Client: The target is an HYR domain-containing protein, with this sequence: MFPIGTTAVNCSVTDSYGNITEKSFLVTVEQEEFTVPTWVKNIAGYWCGEEIEDSAFIQAIQYLITTNVIVIPPTNSTSTEIQPIPSWIKNTACWWSSGTITDGDFIKGIEYLVKQGIIQV

The starting minibinder is: SKEEKEFLRLLRLNGKVIRELHDILKYDLTEENLRRVKRKFKIVKKEVKKFEVSDPEVKRFLEWVVRKNQEHIEFVERKIEEVKAAANQ

Predicted structure:
Amino acid sequence: MFPIGTTAVNCSVTDSYGNITEKSFLVTVEQEEFTVPTWVKNIAGYWCGEEIEDSAFIQAIQYLITTNVIVIPPTNSTSTEIQPIPSWIKNTACWWSSGTITDGDFIKGIEYLVKQGIIQV
Amino acid sequence: SKEEKEFLRLLRLNGKVIRELHDILKYDLTEENLRRVKRKFKIVKKEVKKFEVSDPEVKRFLEWVVRKNQEHIEFVERKIEEVKAAANQ
Repeated sequence: MFPIGTTAVNCSVTDSYGNITEKSFLVTVEQEEFTVPTWVKNIAGYWCGEEIEDSAFIQAIQYLITTNVIVIPPTNSTSTEIQPIPSWIKNTACWWSSGTITDGDFIKGIEYLVKQGIIQV
Repeated sequence: SKEEKEFLRLLRLNGKVIRELHDILKYDLTEENLRRVKRKFKIVKKEVKKFEVSDPEVKRFLEWVVRKNQEHIEFVERKIEEVKAAANQ
């Protein structure tokens, strides 16, 4: 985890021929002040425990995005196909509902789903 | 708690309605299948209306869900009418 703010990162890579490539780039981390409501964490827990359908979980997330409770950067996903949710994201929901990861970490997972068109808003 | 158990029950009922709407749109787009889903949705609407919950945002969420389900059902109705119109050509 990088600290909040801008961090210069220097990377060196040595290939199998002994060549060294060095690159320097800037990483900017902005702290998001999201407060995800507790009832949403409860839904994530229900979903983790397979007590509700994927569709019920997706609707909760769509509500949060549509009502600006969480803000997701604009994406150009225009998929209209209904896609199954990858099983690894359910593990993320489990970790989030138990307090193992932060609201911010969970929101990053949601951003990925929106970018892939799995959550359509 | 009783509120949490009732909320979970409503989430389950609603999730099934949405899955069935997706299934009929994808696999078997008929008036009969839609009527079955509409009956289940009617139950969800009734239960959401009478659900007493302490957090007003939970109530607003469930009301939003009902509106979205209605919109989805109307979309499926239009798709069925399109298929019927094409079949009469």

Consultant: All structures and effects on binding here are a prediction model's presumably reasonable guesses, not measurements.

Client: How does the binder fare with H22R in helix 1 and E57R in helix 3?

Consultant: It comes out about level in the prediction, so the starting design remains the current lead. H22 rests against the target's I82, whereas R22 finds no steady partner. E57 packs against and hydrogen-bonds to the target's W39, while R57 only grazes P37, W39 and Y63. The lost contacts don't explain the even result.

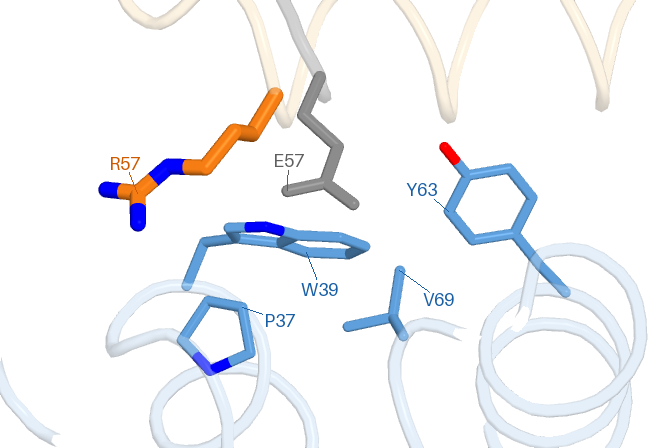
E57R is shown with the old side chain in gray, the new one in orange, and target residues P37, W39, Y63 and V69 in blue. Dashes in these pictures mark polar contacts in a single prediction; the text follows the consensus of the predictions, so the two can differ.

Client: What about V58A, in helix 3?

Consultant: The modelled interaction gets much weaker. V58 lies against the target's W39, and with alanine there the binder cannot be placed with confidence. Valine's branched side chain probably covers the tryptophan ring in a way a lone methyl group cannot.

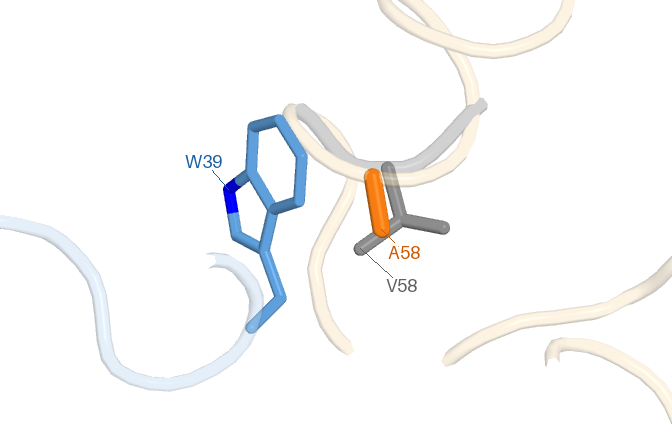
V58A is shown beside the target's W39.

Client: And L8Y in helix 1 together with F61Q in helix 3?

Consultant: That variant falls far behind in the prediction. In the current lead, L8 touches the target's Y46 and E51, and F61 sits among its W39, A60 and Y63. The variant has no reliable bound arrangement. A polar glutamine seems ill suited to that hydrophobic patch, but the bulkier tyrosine could also be responsible.

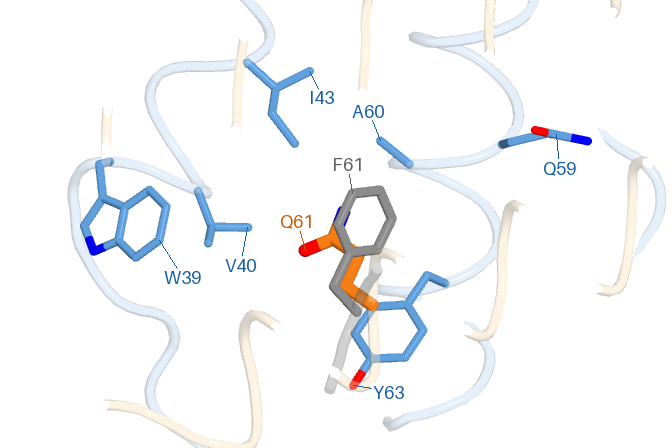
F61Q is shown among target residues including W39, A60 and Y63.

Client: What does K16N do in helix 1?

Consultant: The modelled interaction is essentially unchanged, and the mutation is not kept. Lysine and asparagine both merely brush the target's E53, which suggests that the positive charge contributes little here.

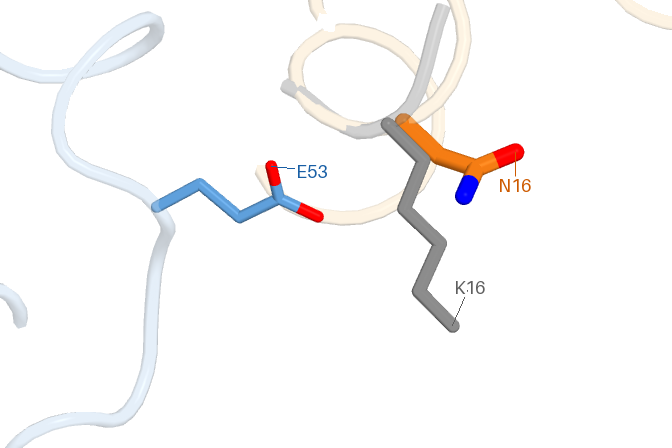
K16N is shown near the target's E53.

Client: How about L8V with N14S, both in helix 1?

Consultant: This pair comes out ahead in the prediction and becomes the current lead. V8 keeps leucine's contact with the target's Y46 but lets go of E51, and S14 gives up asparagine's hydrogen bond to the target's Q59. The binder's E57 also loses its hydrogen bond to W39. In exchange, the binder's E4 and F7 settle against Y46, with E4 adding a hydrogen bond. Closer engagement of that tyrosine may outweigh the losses, though neither mutation can be credited alone.

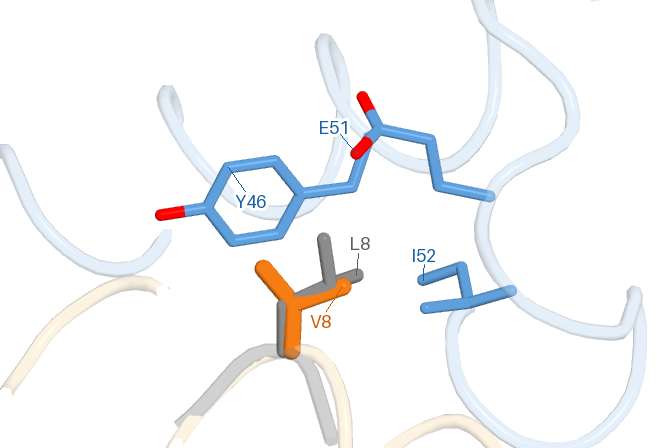
L8V is shown with the target's Y46, E51 and I52.

Client: What happens with V65A, in helix 3?

Consultant: The modelled interaction gets stronger, so A65 joins V8 and S14 in the current lead. Valine presses on the target's Q59, while alanine only just reaches it. The smaller side chain may leave the glutamine more room between the binder's helices, although no new contact accounts for the gain.

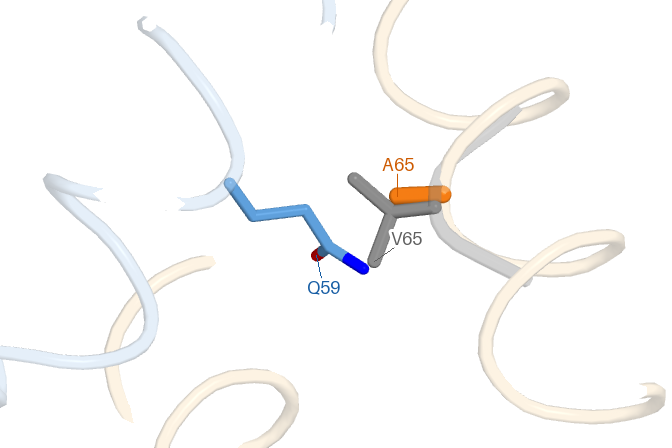
V65A is shown next to the target's Q59.

Client: And K16R?

Consultant: It is about equal by the score, so lysine stays. In the current lead K16 lies against the target's E53, whereas arginine skims E53 and S55. Together with the asparagine variant, this suggests a tolerant position.

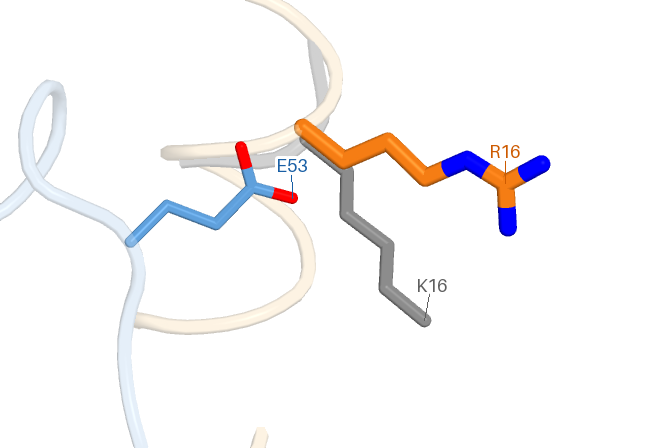
K16R is shown with the target's E53.

Client: What comes of F7W plus L11F, in helix 1?

Consultant: The variant is far inferior by the score. The binder's F7 and L11 both lean on the target's I43 and Y46, with L11 also reaching I52. Enlarging both leaves no trustworthy model of the complex. Crowding of a snug hydrophobic patch is plausible, but either mutation might cause it.

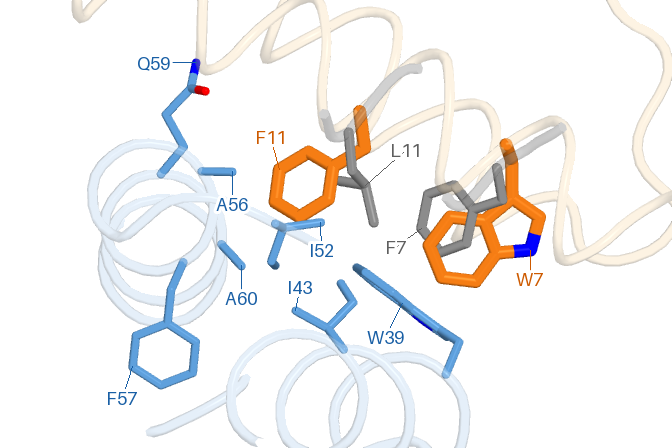
L11F and F7W are shown among target residues including W39, I43, I52 and A56.

Client: What about L11I by itself?

Consultant: It lands far behind in the prediction. Isoleucine holds on to the target's I43 and Y46 but loses I52. The binder gains contacts elsewhere, F7 with W39, H22 with I82 and a hydrogen bond from S14 to Q59, yet these do not compensate. Isoleucine matches leucine in size but branches nearer the backbone, so shape appears to matter here.

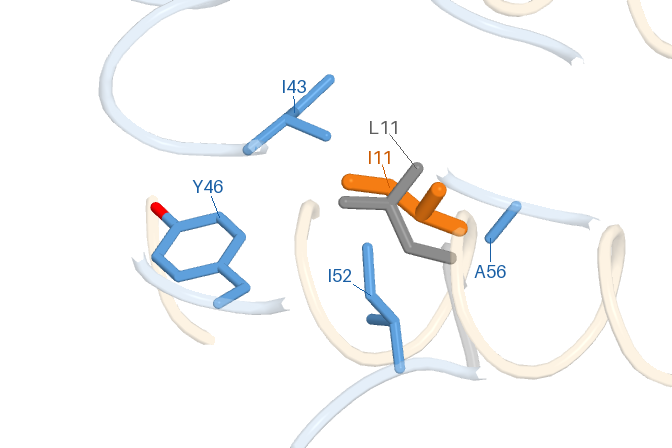
L11I is shown with the target's I43, Y46, I52 and A56.

Client: How do L25R in helix 1 and H72Y in helix 3 fare?

Consultant: They strengthen the modelled interaction, and both enter the current lead. Neither original residue has a lasting contact with the target. R25 now hydrogen-bonds to the backbone of the target's T80 and lies along I82, which Y72 touches lightly and the binder's H22 also packs against. Arginine seems suited to this loop, with a long stem for the isoleucine and a polar tip for the backbone, but the variant doesn't separate the two mutations.

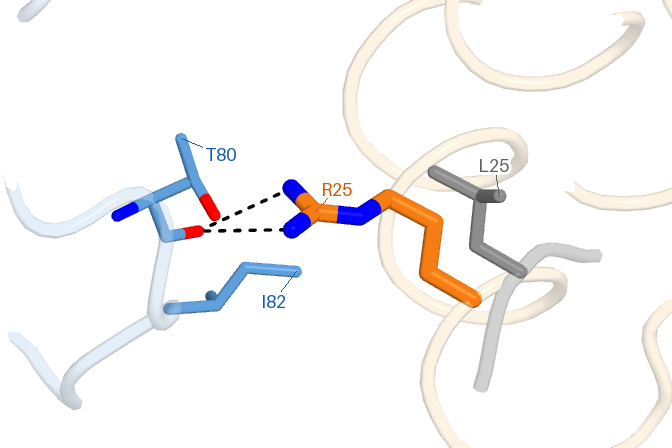
L25R is shown beside the target's T80 and I82.

Client: And L11F combined with F61V?

Consultant: The prediction puts it far behind the current lead. L11 normally meets the target's I43, Y46 and I52, while F61 spans its W39, Q59, A60 and Y63. No dependable placement emerges for the variant. One site may be overfilled, the other underfilled, or both.

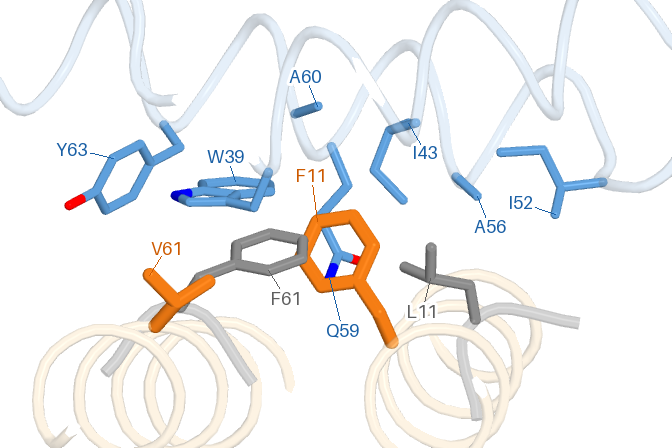
L11F and F61V are shown with target residues including W39, I43, I52 and Y63.

Client: What about R25L along with W64F in helix 3?

Consultant: The modelled interaction weakens sharply. Returning to leucine removes the contacts with the target's T80 and I82. F64 keeps tryptophan's contacts with the target's Q62 and Y63 but trades Q59 for T66, and the binder's I18 loses Q59 too. Releasing the loop and uncovering Q59 could each contribute.

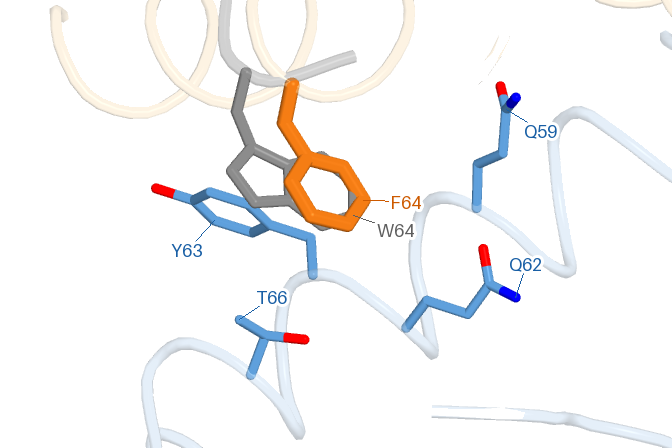
W64F is shown with the target's Q59, Q62, Y63 and T66.

Client: How does L11G turn out?

Consultant: By the score, it is greatly inferior. Leucine's packing against the target's I43, Y46 and I52 gives way to faint contact with I52 and A56, and the binder's E4 loses its hold on Y46. Glycine probably leaves a hollow at the interface and may also loosen the helix.

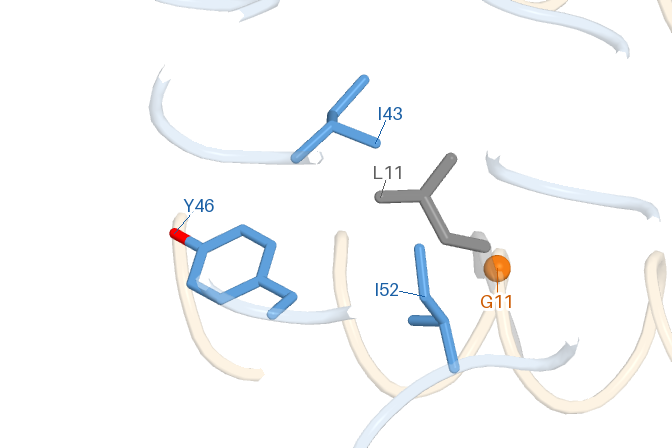
L11G is shown with the target's I43, Y46 and I52.

Client: What do V8I and F61I do together?

Consultant: They come out far behind in the prediction. V8 ordinarily sits against the target's Y46 and F61 in the patch around W39 and Y63, but the variant's position is too uncertain to read new contacts. Losing the flat ring is a reasonable suspect, though the larger residue at position 8 cannot be cleared.

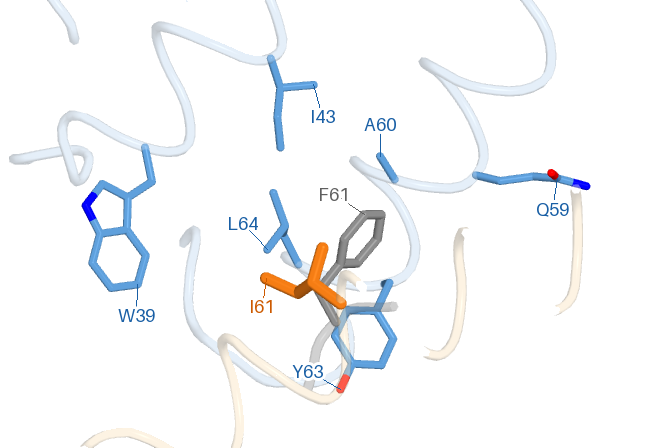
F61I is shown among target residues including W39, Q59, A60 and Y63.

Client: And F61W alone?

Consultant: The modelled interaction becomes much weaker. Tryptophan retains the target's W39, Q59, A60 and Y63 and adds I43, while the binder's R12 and W64 gain packing against E51 and T66, respectively. The contacts don't explain the drop. Perhaps the larger ring fits only with strain.

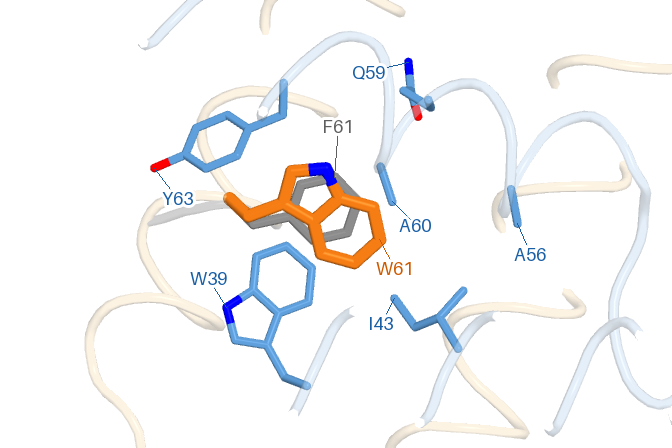
F61W is shown with the target's W39, I43, A56, Q59, A60 and Y63.

Client: What does L11I do now that the current lead carries R25 and Y72?

Consultant: It is again inferior by the score, though less severely. This time isoleucine reaches the target's I43, Y46 and I52, and the binder's S14 hydrogen-bonds to Q59. However, the binder's F7 slips off Y46, K16 leaves E53, and E57 loses a hydrogen bond to Y63. Losing I52 therefore cannot be the whole explanation, and isoleucine's shape may shift how the binder sits.

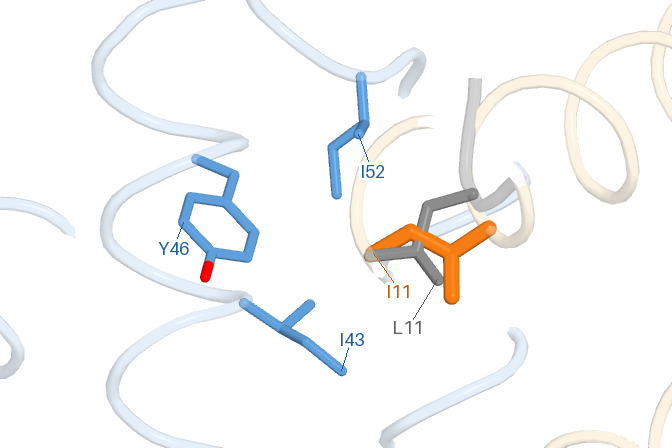
L11I is shown beside the target's I43, Y46 and I52.

Client: How about R60V, in helix 3?

Consultant: The prediction is roughly a tie, and R60 is retained. Either side chain only grazes the target's Y63. The binder's E57 stops packing against that tyrosine, apparently at little cost.

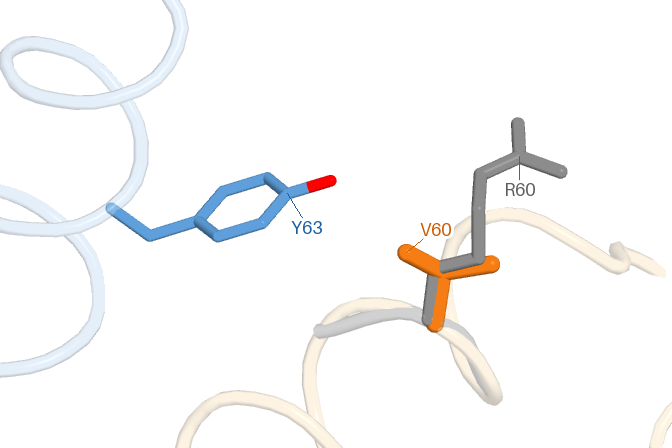
R60V is shown near the target's Y63.

Client: And Y72V?

Consultant: The modelled interaction gets far weaker. Y72 has just a light contact with the target's I82, and valine has no steady one. Beyond that, the binder's R25 loses its hydrogen bond to T80, I18 its packing with Q59, and R19 its packing with E53. The tyrosine may act mainly as a brace for other interface residues.

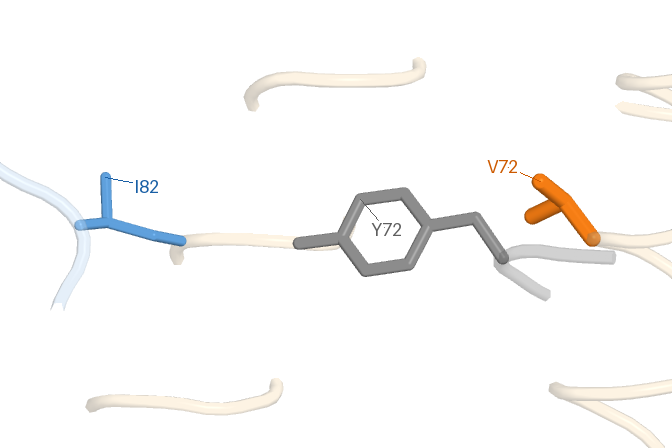
Y72V is shown with the target's I82.

Client: Which design is best overall?

Consultant: The one carrying L8V, N14S, L25R, V65A and H72Y. It comes out far ahead of the start in the prediction, with a confidently modelled interface.

Its sequence is: SKEEKEFVRLLRLSGKVIRELHDIRKYDLTEENLRRVKRKFKIVKKEVKKFEVSDPEVKRFLEWAVRKNQEYIEFVERKIEEVKAAANQ

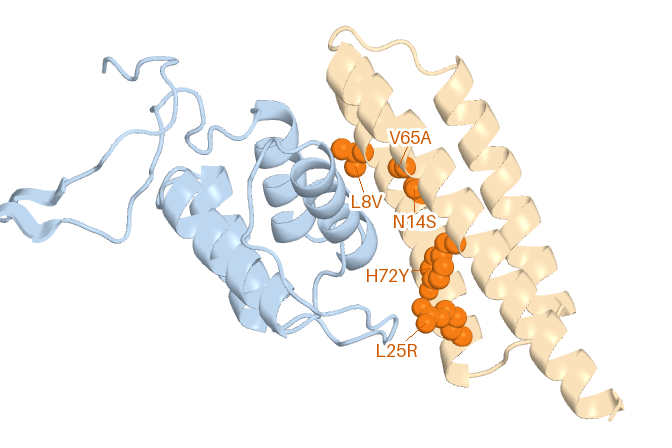
The whole final complex is shown with the target in pale blue, the binder in pale orange, and side chains that differ from the start as orange spheres.

Client: So what does this target want from a binder?

Consultant: The predictions favor closely fitted hydrophobic side chains at the center. On helix 1, that means leucine at 11 against the target's I43, Y46 and I52, with the binder's E4, F7 and V8 gathered around Y46. On helix 3, it means phenylalanine at 61 between the target's W39 and Y63, valine at 58 on W39, and a small alanine at 65 beside Q59. The binder's W64 covers Q59, Q62 and Y63, though its contribution is never isolated.

Around that center, the favored design reaches the target's T80 and I82 loop with arginine at 25 and tyrosine at 72. It also keeps a salt bridge from the binder's R19 to E53, and hydrogen bonds from its R12, G15 and N69 to the target's E51, S55 and Q59, none of them probed directly. Binder positions 16 and 60 tolerate the substitutions tried.

The predictions argue against isoleucine or glycine at 11, tryptophan at 61, alanine at 58 and valine at 72. Every paired mutation that replaces L11 or F61 also falls far behind. At those two positions, matching the target's shape seems to count for more than adding bulk or contacts.